Ranking antibody Fv variants against a DUF302 protein

The starting design was an antibody Fv modelled against a largely helical surface of a bacterial DUF302 domain-containing protein. All structures and effects on binding were computed, not measured.

Target: MNYAYEEKSTQSFEDTLHTLKEAIADNAFGVLYEVNLKDKITSKGFDFDSNFTVLDVCNPKLAKDFLDKQIEVGYFLPCKVVVYEKDDSVYAGVLKPTILIDMVENHDLMGAAKEVEDILITAVKTAVKAD

Starting design: VH: QVQLVQSGAEVKKPGASVKVSCKAFGYTFTSQGMHWVRQAPGQGLEWVGWIQPRLDETNYAQKFQGRVTMTRDTSISTAYMELSRLRSDDTAVYYCARGRDPRRHLAIWGQGTMVTVSS VL: DIQMTQSPSSVSASVGDRVTIACRASESIETFLNWYQQRPGKAPQLLIHAAKKLQSGVPSRFSGSGSGTDFTLTINSLQPEDFATYYCQQYKELPFTFGGGTKLEIK

Backbone model:
Amino acid sequence: MNYAYEEKSTQSFEDTLHTLKEAIADNAFGVLYEVNLKDKITSKGFDFDSNFTVLDVCNPKLAKDFLDKQIEVGYFLPCKVVVYEKDDSVYAGVLKPTILIDMVENHDLMGAAKEVEDILITAVKTAVKAD
Amino acid sequence: QVQLVQSGAEVKKPGASVKVSCKAFGYTFTSQGMHWVRQAPGQGLEWVGWIQPRLDETNYAQKFQGRVTMTRDTSISTAYMELSRLRSDDTAVYYCARGRDPRRHLAIWGQGTMVTVSS
Amino acid sequence: DIQMTQSPSSVSASVGDRVTIACRASESIETFLNWYQQRPGKAPQLLIHAAKKLQSGVPSRFSGSGSGTDFTLTINSLQPEDFATYYCQQYKELPFTFGGGTKLEIK
């Protein structure tokens, strides 16, 4: 898939999510919002049996750098990382900042977008491996 | 081998400053946050602060705000902790520590640096 | 800040005994809890992370349990090398905070 980087996890859903939060925090990103889509959907009485957790993550200094250069980048902030279950497997992934920045056609931001993407991909790679 | 090597013991008078170094070996220095933890003689462990070397972002325990500064030199893979306006109760062993690749459970510790503050 | 309360502060035991050390957080830390062993004159050594996950090379006689606010380190069949000081530590949020320690002494 061209819009996201993801890997299959060797850990449980809970352990993958735990490790992902550690790695995000170690790189000075905060979690601004967390939702498990299964919990939201089932709380309204609908059937949905797969965990899918979405984390909105942000480094405020990096976010300010983007917004100072082009305020419309705010449509794509904060960054999105996920942990989910599919076909008895667990996956962790990140929505690629470079794909999103390419949509605003501002090549001056691409280097910074790749830096953020590399940080978050590293966090995903950590989250999918047992310690 | 991943290891952290700290500068040698220091003896200081009250009111002085001390700067402890922590040189990293065997990994990409900027890939990990670095923590500083101290232990006064006969006492427990106390977290002092943290720096992310890639982003040069810091967080300090409240009791050290205004007295501690954490820096790094990425060209020599070295983190620093400077503590100013030293008091006798700052006498402690100061450790640098990191998580295993990029995790926060502190698996790798430096050997410690004894800082003695006496009049 | 999250306070960590550790008990007992010391315990005397014999080789072969089973020892349990308790750690309580002032608010939920989920499973973001480490256990360390510290021998005199040495840096702390990580035994357990994520409340129950043993570090590589740590003997299976060590185990951790708990989640939320209440945690336990258990040492089954004590060996001579286990006489040391033990610390719990939360890593859910900065500042990291440690328990006061438990000194395990030979009886």

Antibody residues carry the label HC (heavy chain) or LC (light chain), and unlabelled residues belong to the target. Numbering is sequential along each chain.

In the starting pose, LC T31, F32, A50 and Y91 gathered around the target's H18, while LC K53 formed a salt bridge with D15. The HC CDR3 loop reached from the same helix across to T126 and the terminal D131. The backbone of HC G33 hydrogen-bonded to D26, and HC CDR2 extended from there to N59, K61 and I119. This design served as the first lead.

1. LC T31→V had a negative predicted effect. In CDR1, the threonine had hydrogen-bonded to H18. Valine has nearly the same shape but no hydroxyl, so losing that bond is a plausible cause, although the variant's pose was too uncertain to confirm it.

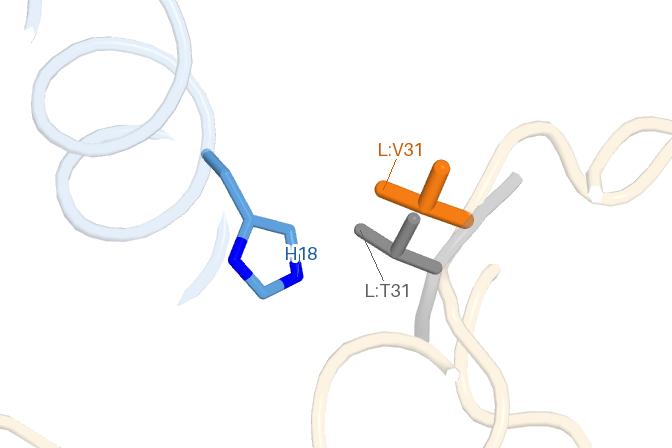
LC T31→V is shown beside H18, with the old side chain gray, the new one orange and the target blue. These views use one predicted model apiece and draw its polar contacts as dashes; only those that persist from model to model count as bonds in the text.

2. With HC R54→I, predicted affinity fell sharply. The CDR2 arginine had rested against I119, and no reliable pose emerged for its replacement. Isoleucine might seem a natural partner for I119, but its short, branched side chain may lack the necessary reach or charge.

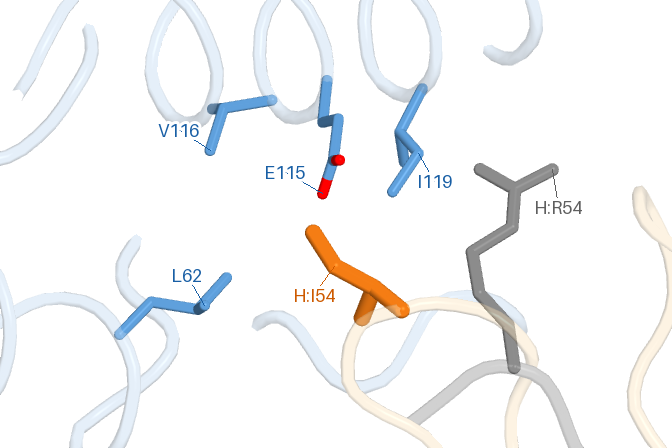
HC R54→I is shown with target L62, E115, V116 and I119.

3. HC R103→Y left the ranking about level, and the current lead stayed. The CDR3 arginine had formed a salt bridge with D131 and hydrogen bonds to the T126 and K129 backbones. Tyrosine gave these up but lay against T19, E22 and D131. LC H49 lost its hydrogen bond to D131, while the HC R104 backbone gained one to E22, so gains and losses may have balanced.

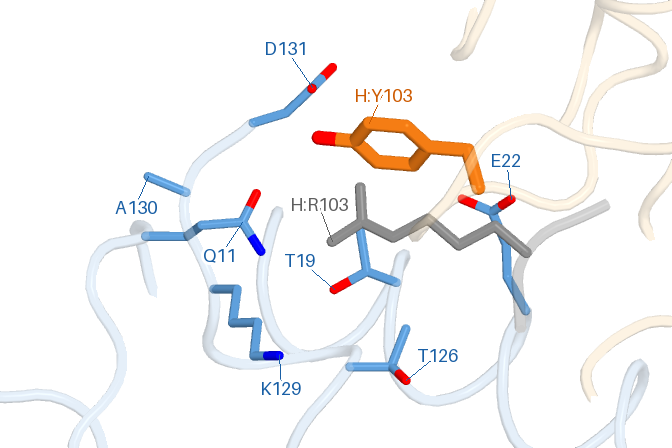
HC R103→Y is shown with target T19, E22, T126, K129 and D131.

4. HC E57→L brought a large predicted loss. This CDR2 glutamate had contacted A28 and K61 and hydrogen-bonded to N59. The variant could not be placed with confidence, but leucine cannot make that bond and probably suits the positive K61 less well.

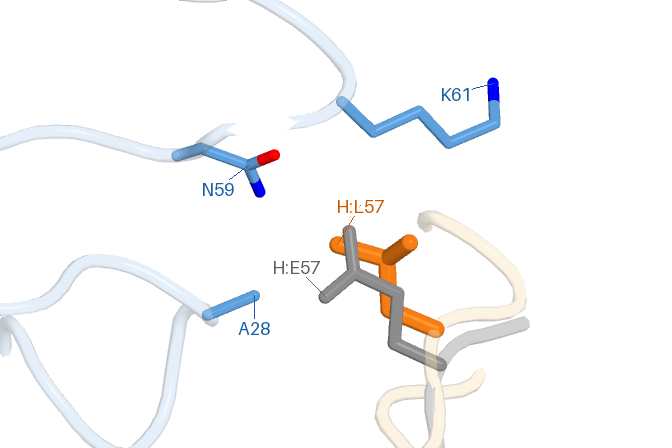
HC E57→L is shown with target A28, N59 and K61.

5. The LC F32→L design ranked far lower. The CDR1 ring had lain across H18, K21 and E22, whereas the leucine variant had no dependable pose. A broad, flat side chain may cover this helix in a way that a smaller aliphatic one cannot.

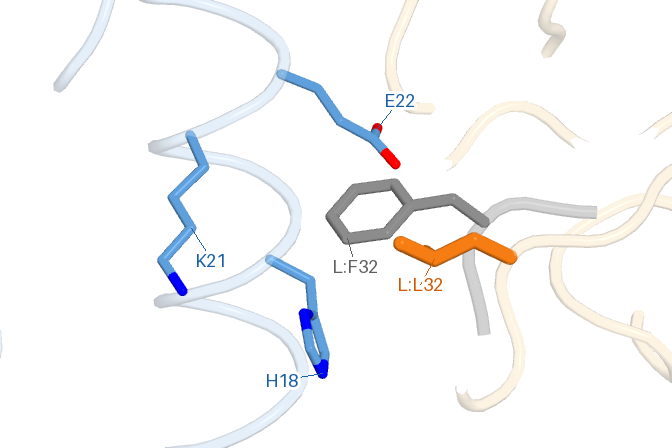
LC F32→L is shown with target H18, K21 and E22.

6. HC R104→L produced a large predicted gain, and this design became the current lead. The CDR3 arginine had touched A25 and D26. Leucine settled against E22 and D26 with a backbone hydrogen bond to E22, although LC F32 lost its E22 contact. Acidic side chains have nonpolar stems, and fitting against these may have mattered more than offering an opposite charge.

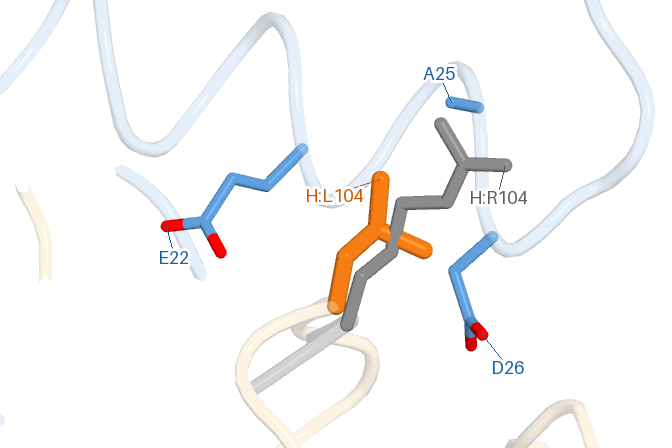
HC R104→L is shown with target E22, A25 and D26.

7. The HC R103→G design was predicted to bind worse than the current lead. Glycine only grazed E22 and D26, giving up arginine's interactions with T19, T126, K129 and D131. HC H105 and LC H49 also lost contacts with D131. Since tyrosine had been tolerated, this position seemed to need a sizeable side chain.

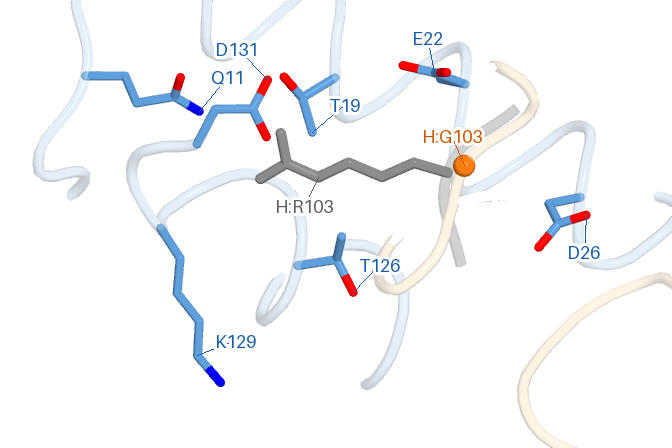
HC R103→G is shown with target T19, E22, D26, T126 and D131.

8. Predicted affinity fell with HC R54→K. Lysine kept the positive charge but scarcely reached I119, and HC R103 no longer rested on T126. Charge alone apparently could not replace arginine's longer side chain and flat tip in this background.

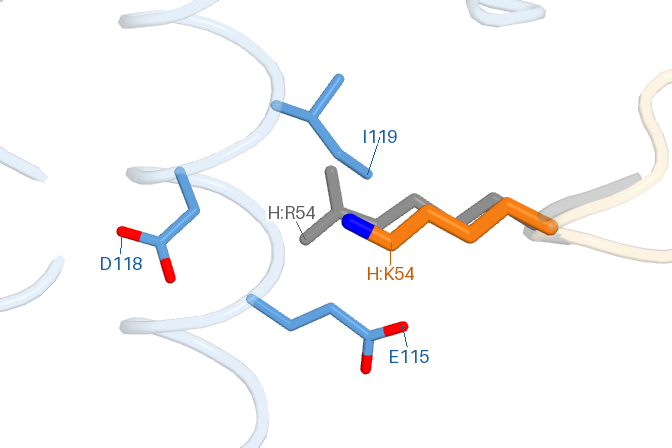
HC R54→K is shown with target E115, D118 and I119.

9. HC L104→Y ranked lower. Unlike leucine, which had engaged E22 and D26, tyrosine held no consistent contact with the target. HC P102 also lost its contact with D26, and HC R103 its hold on T126, suggesting that the bulky ring displaced the loop.

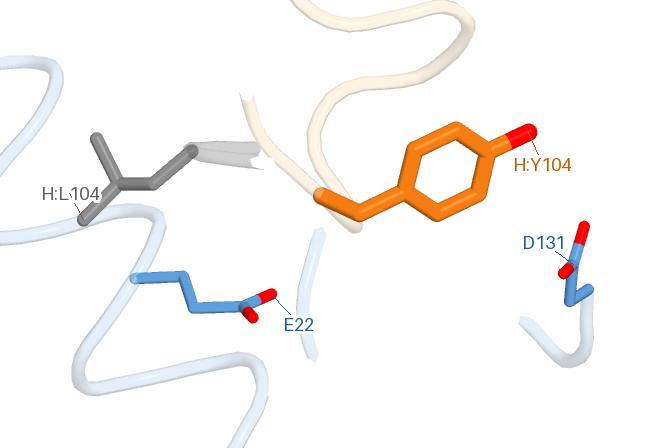
HC L104→Y is shown with target E22 and D131, the old binder overlaid on the new pose.

10. LC F32→L, now made alongside HC L104, caused a steep predicted loss. The ring had contacted just H18 and K21 in the current lead, yet replacing it again left the pose unresolved. Its value therefore did not seem to depend on touching E22.

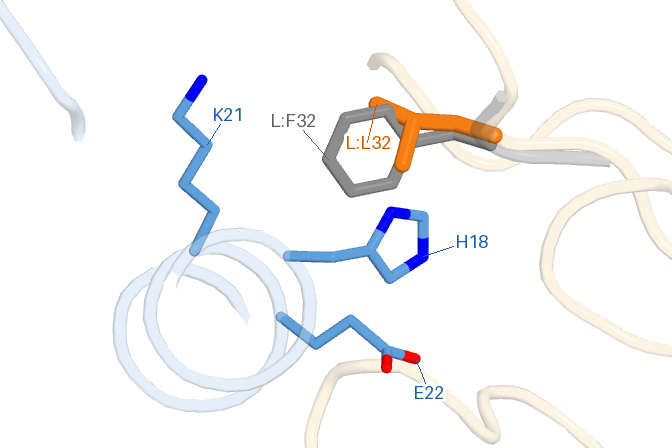
LC F32→L is shown with target H18, K21 and E22, the variant overlaid on the earlier pose.

11. The predicted effect of HC W50→L was strongly negative. The CDR2 tryptophan had covered D26 and A28, where the target helix gives way to a loop. Leucine probably offered too little surface to span them, though there was no trustworthy pose to inspect.

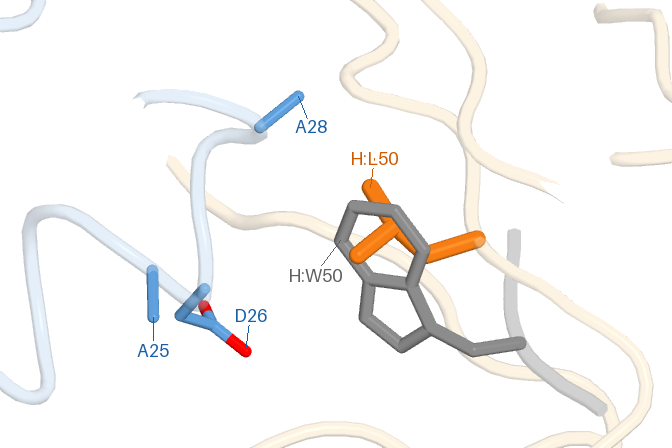
HC W50→L is shown with target A25, D26 and A28.

12. With HC P102→G, predicted affinity rose, and the substitution was carried forward. The CDR3 proline had pressed against D26 and T126, while glycine only brushed these, E22 and A23. Elsewhere, HC L55 gained contact with L62 and HC R103 with E22. Against this, hydrogen bonds from HC R103 to T126 and HC H105 to E22 disappeared, and HC D101 approached the similarly charged D131. A more flexible loop may have allowed a better overall fit.

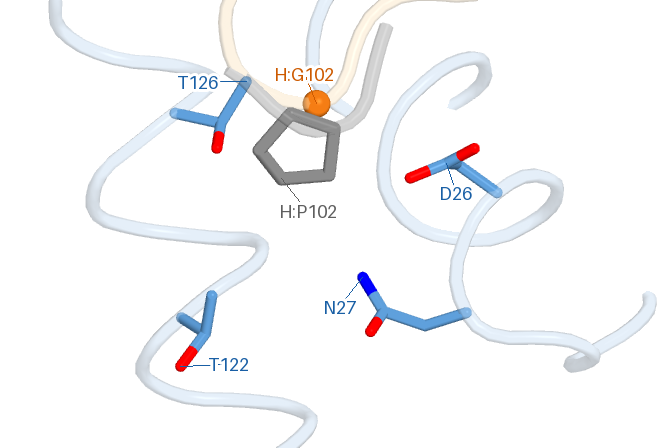
HC P102→G is shown with target D26, N27, T122 and T126.

13. HC R54→K, this time with HC G102 present, made little predicted difference and was not kept. Lysine again only skimmed I119, while HC L55 lost its L62 contact and HC D101 its backbone hydrogen bond to T126. The contacts did not explain why this cost less than in design 8.

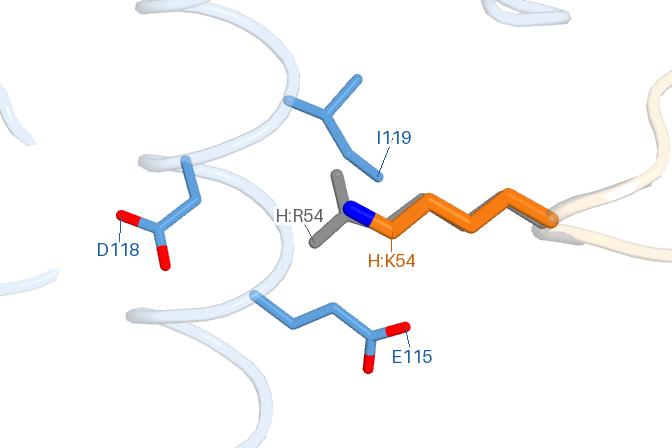
HC R54→K is shown with target E115, D118 and I119.

14. The reversal HC L104→R was predicted to bind worse. Arginine retained leucine's contacts, including the backbone bond to E22, and added A25. HC H105 and LC F32 also regained E22, but LC A50 lost its contact with H18 and LC Y91 its hydrogen bond there. Leucine's advantage may thus lie partly in how it lets the light chain sit.

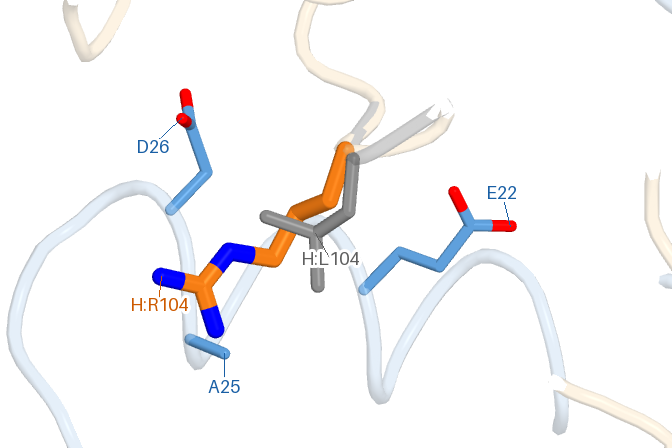
HC L104→R is shown with target E22, A25 and D26.

15. HC R103→K ranked about the same, so arginine stayed. Lysine preserved the contacts with T19 and E22 and formed a salt bridge with D131, but lacked the bond to the K129 backbone. HC R100 lost its own bridge to D131, while HC D101 lost its backbone bond to T126 and its unfavorable closeness to D131. These exchanges plausibly cancelled out.

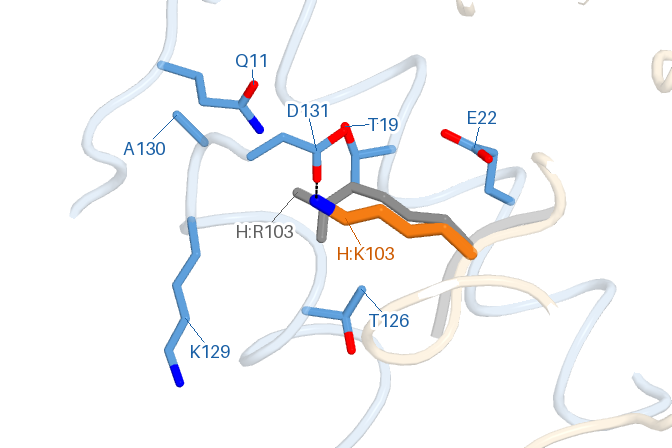
HC R103→K is shown with target T19, E22, K129 and D131.

16. HC H105→N ranked higher and became the current lead. Both histidine and asparagine hydrogen-bonded to D131 from this CDR3 position, so the contacts offered no clear reason for the predicted gain. The smaller amide may simply have fitted more easily.

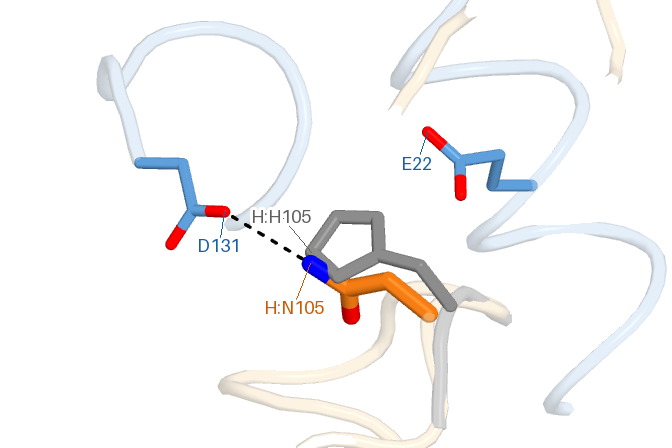
HC H105→N is shown with target E22 and D131.

Design 16 was the best overall, combining HC P102→G, HC R104→L and HC H105→N. It was predicted to bind far better than the starting design, and its interface was modelled with confidence.

Final design: VH: QVQLVQSGAEVKKPGASVKVSCKAFGYTFTSQGMHWVRQAPGQGLEWVGWIQPRLDETNYAQKFQGRVTMTRDTSISTAYMELSRLRSDDTAVYYCARGRDGRLNLAIWGQGTMVTVSS VL: DIQMTQSPSSVSASVGDRVTIACRASESIETFLNWYQQRPGKAPQLLIHAAKKLQSGVPSRFSGSGSGTDFTLTINSLQPEDFATYYCQQYKELPFTFGGGTKLEIK

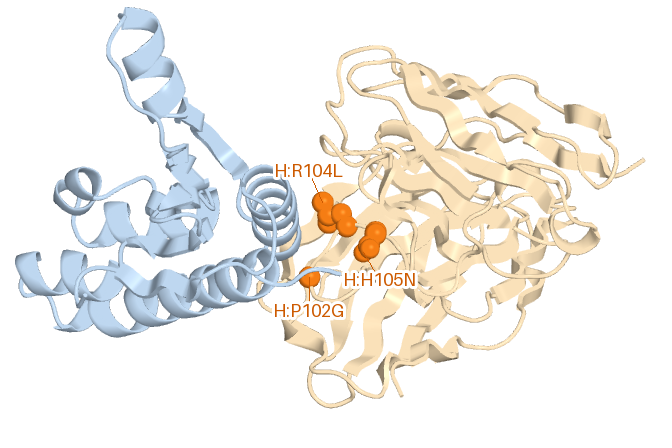
The final complex is shown with the target pale blue, the binder pale orange and the side chains at HC P102→G, R104→L and H105→N as orange spheres.

The predictions for this target favored aromatic side chains at LC 32, against H18 and K21, and at HC 50, against D26 and A28. They also favored hydrogen-bonding partners: threonine at LC 31 for H18 and glutamate at HC 57 for N59. Arginine was the safest choice at HC 54, where it lay against I119 and, in the final design, formed a salt bridge with E115. Lysine matched it in only one of two backgrounds. Aliphatic replacements ranked lower at all five positions.

In HC CDR3, the predictions favored flexible glycine at 102, medium-sized nonpolar leucine at 104 against E22 and D26, and a small polar asparagine at 105 facing D131. HC 103 tolerated arginine, lysine or tyrosine, each large enough to reach T19 and D131. The computed rankings argued against glycine at HC 103, and against tyrosine or arginine at HC 104, however inviting the nearby acidic residues made a positive charge look.